# Editing a nanobody against a DUF2249 domain-containing protein

The target is a DUF2249 domain-containing protein: MTWIRAAAPARPQAGRSFHQETAVSDSTAAPDYTAHPFDARGIARRFRHSAIFGALGALEPGEAMRFVNDHDPLPLLAQLSERFGDRIEILYRQRQQGAIVIDFVVRA

The starting binder is a nanobody, numbered sequentially along its chain: QVQLVESGGGLVQAGGTLKLSCAASGSIDTILWMAWYRQAPGKQRELVASINIDGSEKYADSVKGRFTISKDNAENTLYLRMNSLKPEDTAVYYCKANILRNGRLHSYWGQGTQVTVSS

This is the structural model for those sequences.
Amino acid sequence: MTWIRAAAPARPQAGRSFHQETAVSDSTAAPDYTAHPFDARGIARRFRHSAIFGALGALEPGEAMRFVNDHDPLPLLAQLSERFGDRIEILYRQRQQGAIVIDFVVRA
Amino acid sequence: QVQLVESGGGLVQAGGTLKLSCAASGSIDTILWMAWYRQAPGKQRELVASINIDGSEKYADSVKGRFTISKDNAENTLYLRMNSLKPEDTAVYYCKANILRNGRLHSYWGQGTQVTVSS
Repeated sequence: MTWIRAAAPARPQAGRSFHQETAVSDSTAAPDYTAHPFDARGIARRFRHSAIFGALGALEPGEAMRFVNDHDPLPLLAQLSERFGDRIEILYRQRQQGAIVIDFVVRA
Repeated sequence: QVQLVESGGGLVQAGGTLKLSCAASGSIDTILWMAWYRQAPGKQRELVASINIDGSEKYADSVKGRFTISKDNAENTLYLRMNSLKPEDTAVYYCKANILRNGRLHSYWGQGTQVTVSS
């Protein structure tokens, strides 16, 4: 059902804006990237920042880190958005206490 | 929908002070990061100052000690106090915000406010 609103992917005049208003929680939006699991809960706190940023730097456009954490990592998201800007997308897959799952998608 | 509206620009003599404001409105989950950018004629847009959700601030070297970024979380408003203004600070100043909305990070830009510093 939601496919119709987002189902114009190959329009000849696809000069549509960068912003896609379609809700991220739309379950019909198939991922157009390859996700690699990265569970931060198994990494010592001392190393987490460097491991996350280093692993992201190893990814190519069209790949994502599927980041798993026990807490909502708002300061980290702020840092990632500042450092990488439009080169990454940040998309919650699950936002429940103890089970936060976020895709960091490399676009450029 | 989120909208950023800048205000407080104008014409000022060198050495003067201005305070810019940027009000964010609309469907906002969480503002993660806000920033001021500027673009002078014929130049690339450059970061002036930024402030993260935890209150951490960063400044371009050219404005350190003269400009102060701040925010009002209750009003979703970003400020830039600009002291000791120089003709080189003449530019259109833009507000940018990185905002969580519906489980996705979005970036929004304001339309800009002109700052002109005469010598």

All structures and binding outcomes here are computed predictions, not measurements.

## Trial 1: R104G

The edit removes the side chain of binder Arg104, which sits in CDR3 and rests against Leu91 on a target strand. If the binder undergoes R104G, its complex with the target is predicted to form less readily. The pose shifts, and Gly104 only grazes target Ile90. Lost packing against Leu91 is the likely cost, perhaps together with a more flexible loop. The starting design remains the current lead.

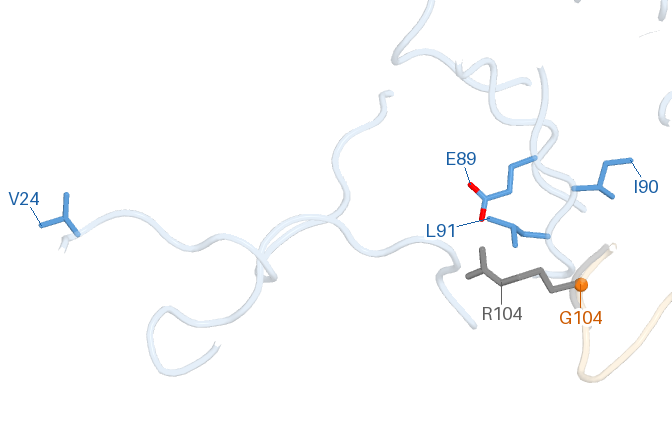
R104G beside target Glu89, Ile90 and Leu91, with the old side chain in gray, the new residue in orange and target residues in blue. Each close-up shows one of several predicted models, with close polar atoms joined by dashes; only those that persist from model to model count as bonds in the text.

## Trial 2: G103Y+R104Y

In CDR3, binder Gly103 makes a backbone-to-backbone hydrogen bond with target Tyr92, while Arg104 lies against target Leu91. G103Y+R104Y weakens predicted binding and is dropped. Tyr103 keeps the backbone bond and adds packing with Tyr92, and Tyr104 contacts target Glu89 and Leu91 in a shifted pose. These contacts do not explain the loss, and neither edit can be blamed separately.

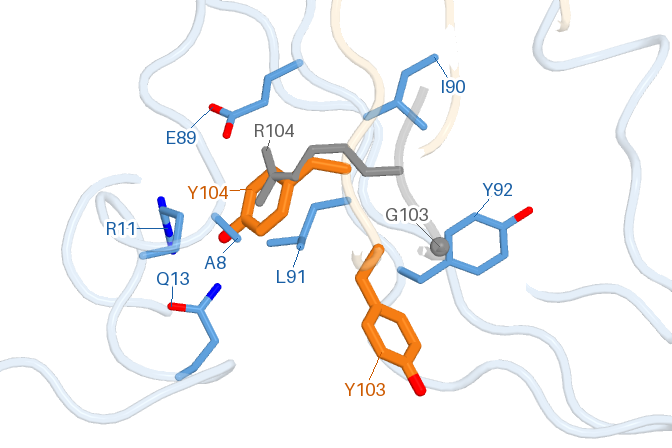
G103Y+R104Y with target Glu89, Ile90, Leu91 and Tyr92.

## Trial 3: R104K

Binder Arg104, the neighbor of target Leu91, becomes lysine. Predicted affinity following R104K turns out about the same, and the current lead keeps arginine. Lys104 preserves the Leu91 contact, although binder Lys58 loses its packing against target Glu82. Taken with the glycine and tyrosine variants, this suggests that a long, flexible, positively charged side chain suits position 104.

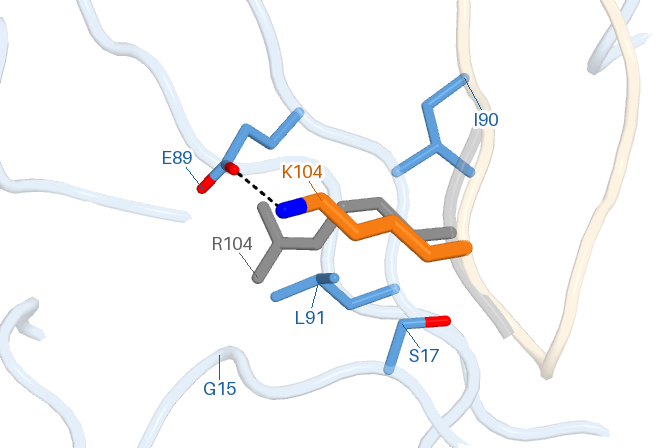
R104K with target Glu89, Ile90 and Leu91, the old binder superimposed on the new pose.

## Trial 4: S107T

Binder Ser107 in CDR3, which only brushes Asp86 in a target loop, gains a methyl group. Carrying S107T, the binder forms a predicted interaction that roughly matches that of the current lead, so serine stays. The pose shifts, but Thr107 is just as marginal a partner for Asp86. The extra methyl probably has little to engage at this edge of the interface.

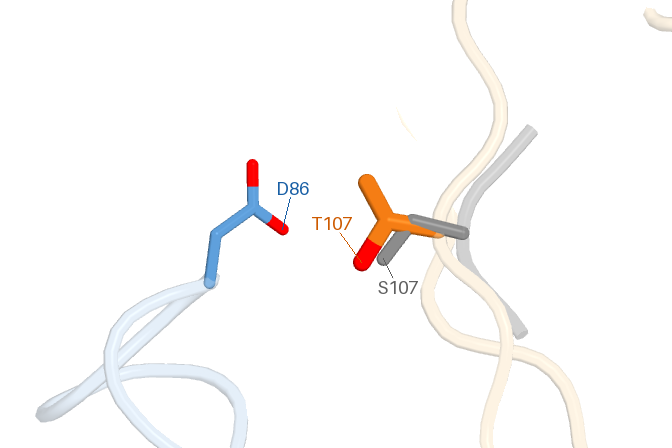
S107T beside target Asp86.

## Trial 5: L32T+N98R

Binder Leu32 in CDR1 nestles against Leu74, Leu77 and Ala78 on the target's helical surface. Asn98 in CDR3 touches and hydrogen-bonds to target Ser81. In the prediction, L32T+N98R renders the binder less sticky toward the target, and the pair is set aside.

Arg98 retains the Ser81 contacts and forms a salt bridge with target Asp86, which binder Lys96 and Ser107 also engage in the shifted pose. However, Thr32 only skims Leu74 and Ala78, and binder Leu105 loses its packing with Ser81. The new polar contacts plausibly fail to repay the lost packing.

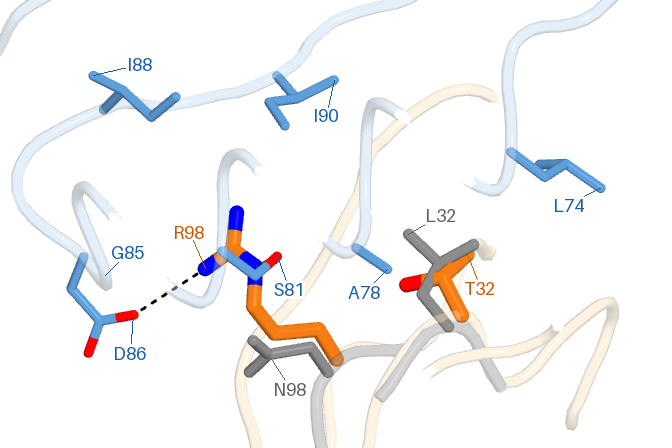
L32T+N98R with target Leu74, Ala78, Ser81 and Asp86.

## Trial 6: K58T+N98D

Binder Lys58 in CDR2 lies along target Glu82 and forms a salt bridge with it, while Asn98 engages target Ser81. If the binder undergoes K58T+N98D, the complex is expected to form less readily, so the current lead stands. Thr58 scarcely reaches Glu82, and Asp98 keeps the Ser81 hydrogen bond without the packing. Removing a positive charge and adding a negative one near an acidic surface may both contribute.

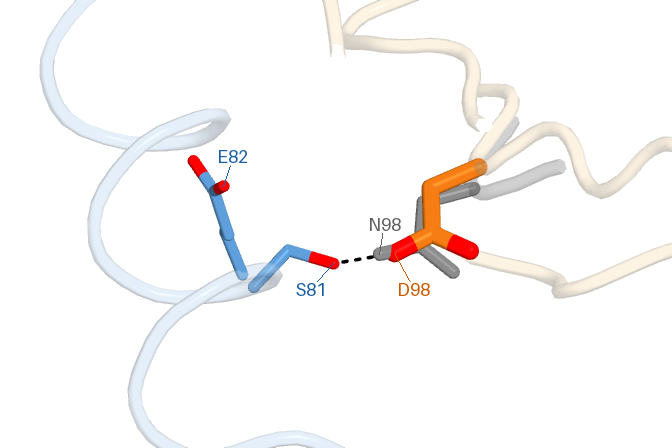
N98D with target Ser81 and Glu82.

## Trial 7: N98Q+G103Y

These CDR3 edits enlarge binder Asn98, which contacts target Ser81, and Gly103, which bonds to the backbone of target Tyr92. N98Q+G103Y weakens computed binding and is not kept. The hydrogen bonds survive, and Tyr103 leans on target Tyr92 and Arg95. In the shifted pose, however, neither Gln98 nor binder Leu105 fits closely against Ser81. The added bulk may unseat the loop, although the edits' effects cannot be separated.

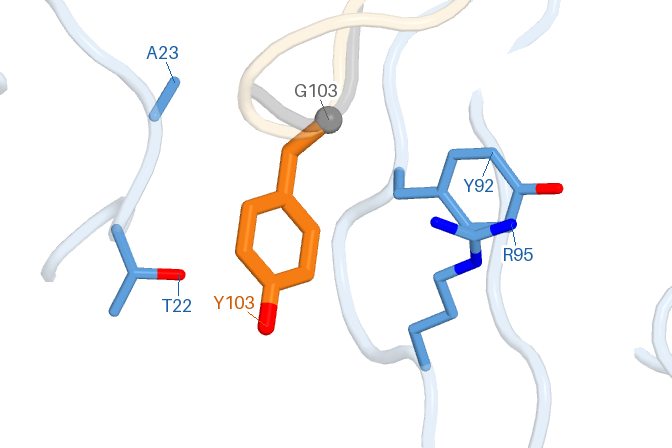
G103Y with target Thr22, Ala23, Tyr92 and Arg95.

## Trial 8: G103D

Binder Gly103, which holds target Tyr92 through its backbone alone, becomes aspartate. Predicted affinity following G103D turns out higher, and this design becomes the current lead. Asp103 preserves the backbone bond, rests against Tyr92 and forms a salt bridge with target Arg95 as the pose adjusts. Tyrosine at this position also added packing, yet both pairs containing it lost ground. Charge pairing from a compact side chain is therefore the likelier source of the gain.

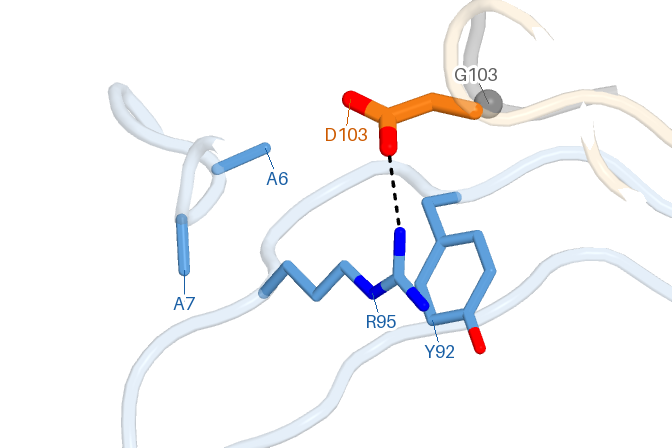
G103D with target Tyr92 and Arg95, the old binder superimposed on the new pose.

## Trial 9: I28W+R101H

Neither binder Ile28 in CDR1 nor Arg101 in CDR3 has a consistent target contact. As modelled, I28W+R101H renders the binder far less sticky toward the target, and both edits are discarded.

His101 still has no regular partner, but Trp28 meets target Arg5, and binder Ile31, Met34 and Ile51 gather against target Trp3. Meanwhile, binder Asp29 loses its salt bridge to target Arg95, and CDR3 loses its backbone bonds to target Ile90 and Tyr92. Contact with the target's N-terminal segment appears to come at the expense of more valuable strand pairing.

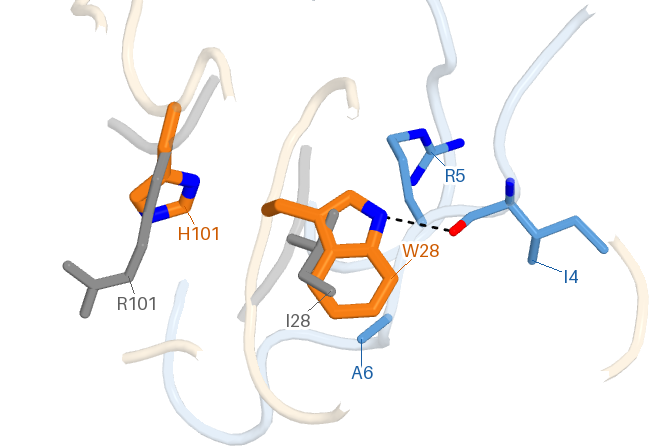
I28W+R101H with target Ile4, Arg5 and Ala6, the old binder superimposed on the new pose.

## Trial 10: D29E+W33K

In CDR1, binder Asp29 pairs with target Arg95, and Trp33 touches and hydrogen-bonds to target Glu82. Carrying D29E+W33K, the binder forms a predicted interaction far weaker than that of the current lead, which is retained.

Despite their complementary charges, Glu29 hardly contacts Arg95 and Lys33 hardly contacts Glu82. Binder Arg104 gains a salt bridge to target Glu89, but CDR3 loses packing against target Leu77 and Ser81. A suitable charge evidently does not ensure a salt bridge, probably because reach and orientation must also fit.

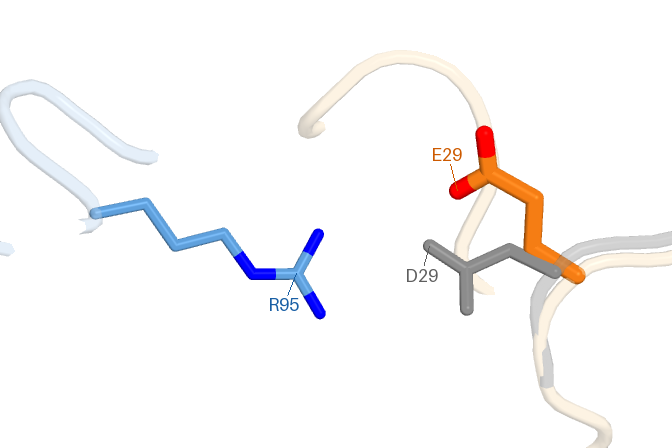
D29E with target Arg95, the old binder superimposed on the new pose.

## Trial 11: L32T+I53P

Binder Leu32 covers target Leu74, Leu77 and Ala78, and Ile53 in CDR2 also meets Leu74. If the binder undergoes L32T+I53P, the complex is predicted to form much less readily, and the pair is rejected.

Both new residues touch Leu74, but Thr32 no longer covers Leu77 or Ala78. The shifted binder gains contacts through Trp33 and Arg104 while losing the Asp29 salt bridge and some CDR3 packing. A smaller hydrophobic footprint is a likely cause, and proline may also distort CDR2.

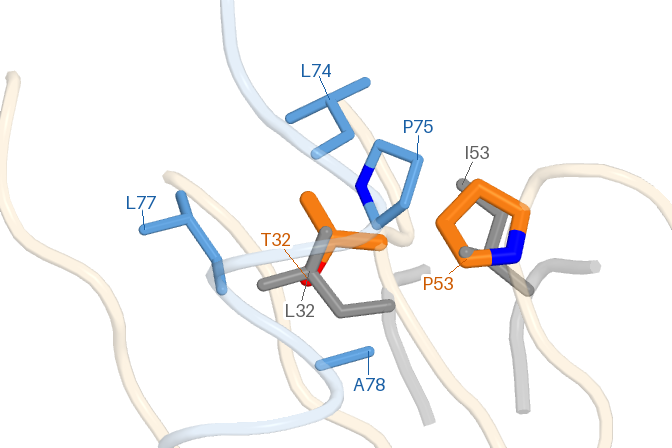
L32T+I53P with target Leu74, Pro75, Leu77 and Ala78.

## Trial 12: S50G+N102A

In the current lead, Ser50 in CDR2 makes only glancing contact with target Glu82, and Asn102 in CDR3 has no lasting target partner. S50G+N102A weakens predicted binding and is not carried forward. Neither new residue engages the target consistently, while binder Arg104 gains a salt bridge to target Glu89 in a shifted pose. The contacts offer no clear explanation, though the old residues may help shape their loops.

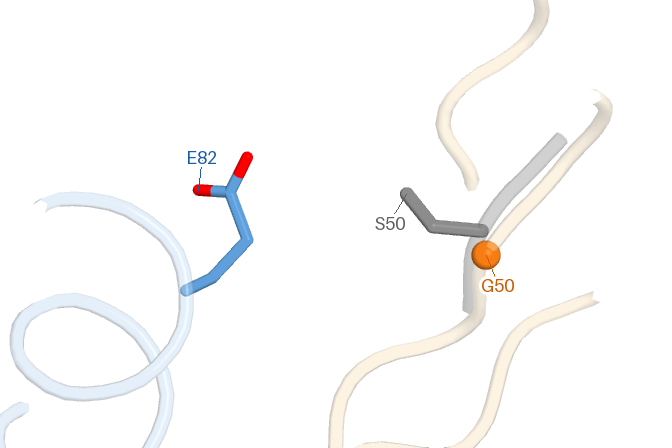
S50G beside target Glu82.

## Trial 13: L105H

Binder Leu105 in CDR3 fits against target Ser81 and Ile90, and its backbone hydrogen-bonds to that of Ile90. Computed affinity following L105H turns out far lower, so leucine stays.

His105 touches target Leu77 and Ile90, but the backbone bond disappears. Binder Asn98 and Leu100 lose packing against the helical surface, even as Trp33 gains contacts there. This single edit suggests that an aliphatic side chain seats CDR3 against the target strand in a way that the more polar, flat ring cannot.

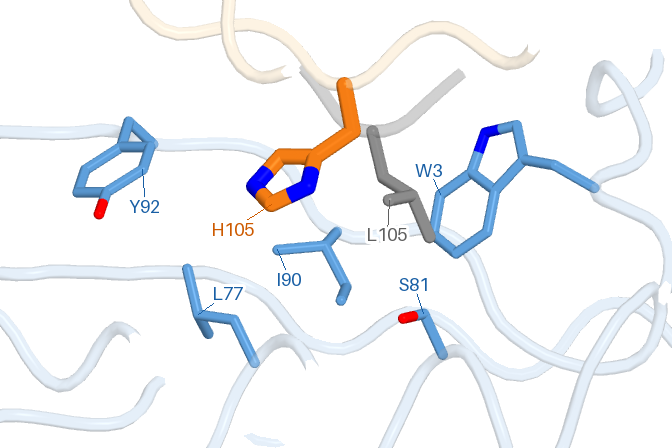
L105H with target Leu77, Ser81, Ile90 and Tyr92.

## Trial 14: D29W+W33L

The edits replace binder Asp29, the salt-bridge partner of target Arg95, and Trp33, which contacts target Glu82. In the model, D29W+W33L renders the binder less sticky toward the target, and the current lead is unchanged. The binder adopts a different pose, with Trp29 against target Ala8. Leu33 still touches Glu82, but its side chain cannot hydrogen-bond. The lost polar contacts may have helped orient CDR1.

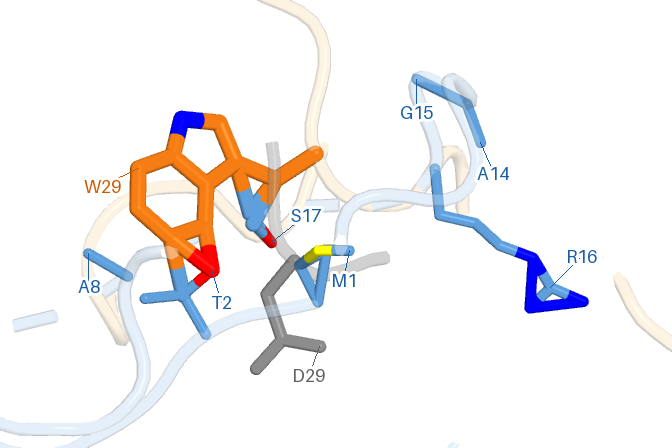
D29W with target Ala8 and other N-terminal residues, including Met1, Thr2 and Arg16.

## Trial 15: W33Q+N98K

Binder Trp33 and Asn98 lie against target Glu82 and Ser81 respectively, each hydrogen-bonding to its partner. Carrying W33Q+N98K, the binder forms a predicted interaction stronger than that of the current lead, and both edits join G103D.

Lys98 keeps the Ser81 contacts and adds a hydrogen bond to that residue's backbone, while Gln33 only grazes Glu82. As the pose shifts, binder Arg104 pairs with target Glu89 and Leu105 loses its packing with Ser81. The backbone bond, absent with arginine, aspartate or glutamine at position 98, may explain the gain, but neither edit is tested alone.

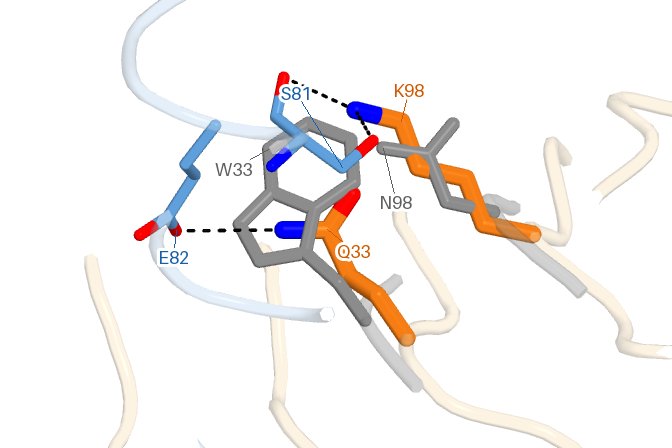
W33Q+N98K with target Ser81 and Glu82.

## Trial 16: D54S+L100I

Binder Asp54 in CDR2 has no persistent target contact, and Leu100 in CDR3 rests against target Tyr92. If the binder undergoes D54S+L100I, the complex is predicted to form more readily, making this the current lead. Ile100 maintains the Tyr92 contact, and Ser54 lightly brushes target Pro75 in a shifted pose. These small differences do not account for the gain. Removing a charge near a nonpolar surface could help, as could isoleucine's different branching.

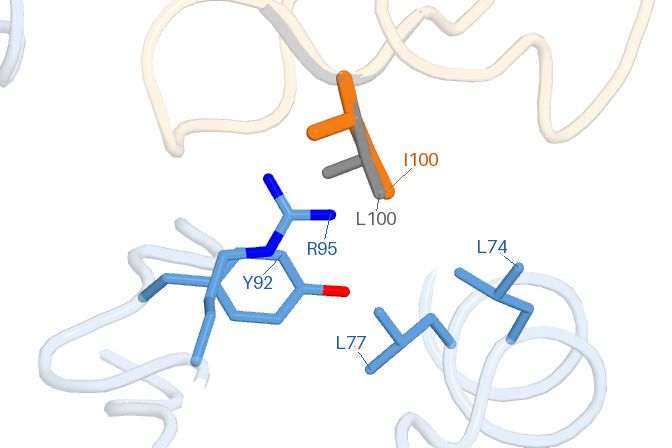
L100I with target Leu74, Leu77, Tyr92 and Arg95, the old binder superimposed on the new pose.

## Trial 17: L32D+I53V

Binder Leu32 now contacts target Leu74 and Leu77, with Ile53 also against Leu74. L32D+I53V greatly weakens predicted binding and is dropped.

Val53 keeps the Leu74 contact, while Asp32 sits against target Leu77 and Ala78 and bonds to the Ala78 backbone. In the shifted pose, binder Asn52 and Lys98 lose their hydrogen bonds to target Glu82 and Ser81. Placing a carboxylate on a hydrophobic patch is probably costly, consistent with the losses in both pairs containing Thr32, although I53V may contribute.

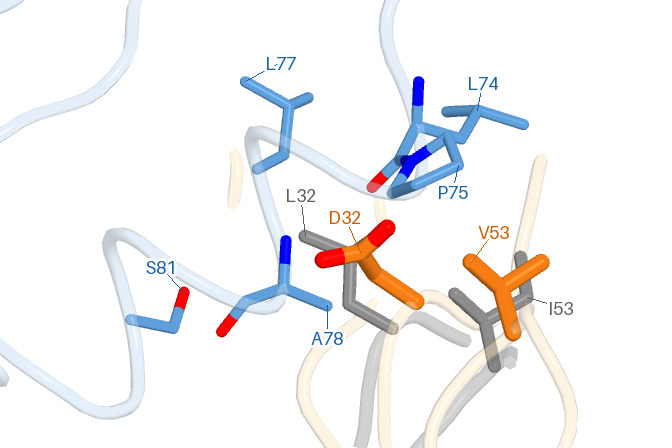
L32D+I53V with target Leu74, Leu77, Ala78 and Ser81.

## Trial 18: T30V

Binder Thr30 in CDR1 touches target Leu74, and the edit exchanges its hydroxyl for a methyl group. Predicted affinity following T30V turns out essentially unchanged, so threonine stays. Val30 keeps the Leu74 contact and also meets target Ile4. The similarly shaped side chains seem to serve equally well, with no evident benefit from the added contact.

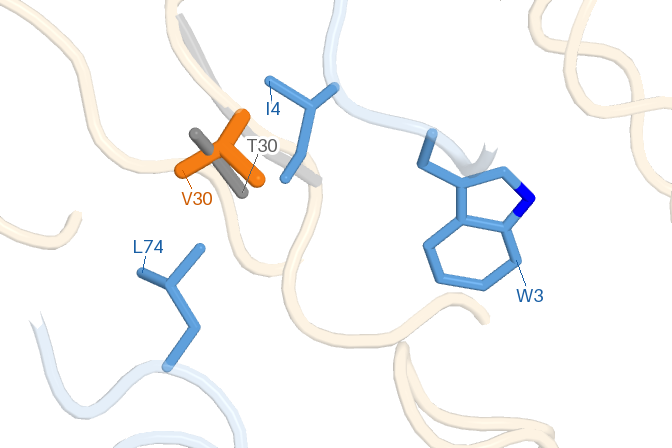
T30V with target Trp3, Ile4 and Leu74, the old binder superimposed on the new pose.

## The best design

The best design carries W33Q+D54S+N98K+L100I+G103D. Its interface is modelled with confidence, and it is predicted to bind far better than the starting nanobody.

Its sequence is: QVQLVESGGGLVQAGGTLKLSCAASGSIDTILQMAWYRQAPGKQRELVASINISGSEKYADSVKGRFTISKDNAENTLYLRMNSLKPEDTAVYYCKAKIIRNDRLHSYWGQGTQVTVSS

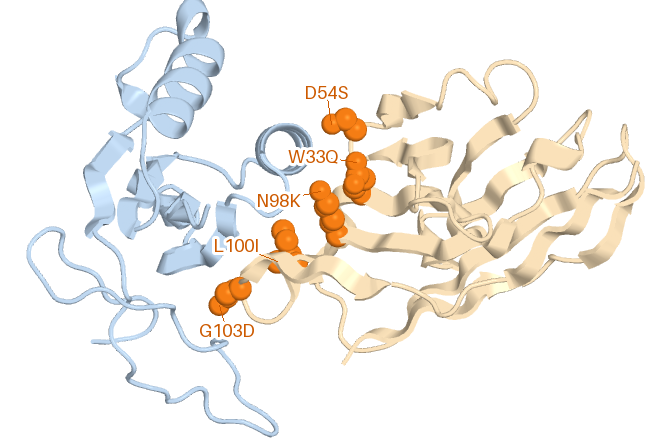
The whole final complex, with the target in pale blue, the binder in pale orange and the side chains that differ from the start as orange spheres.

## What this target wants from a binder

The predictions favor a CDR3 that pairs with the target's strand, through backbone bonds from binder positions 103 and 105 to target Tyr92 and Ile90. Single edits give the clearest evidence: aspartate at 103 to reach target Arg95, arginine or lysine at 104 against target Leu91, and leucine at 105. An aliphatic residue at binder position 100 adds packing with Tyr92.

On the helical surface, the evidence comes mostly from paired edits and is less certain. The favored design places hydrophobic Leu32 and Ile53 against the patch around target Leu74. It also offers hydrogen-bond donors: Lys98 to target Ser81, and Gln33 and Asn52 to target Glu82. Beyond this surface, binder Asp29 keeps its salt bridge with target Arg95.

The predictions disfavor glycine at binder position 104 and histidine at 105. They also disfavor the tested combinations that make position 32 polar, replace Asp29, or put tyrosine at 103 or tryptophan at 28. Added contacts appear to be a poor trade when they cost strand pairing or hydrophobic cover.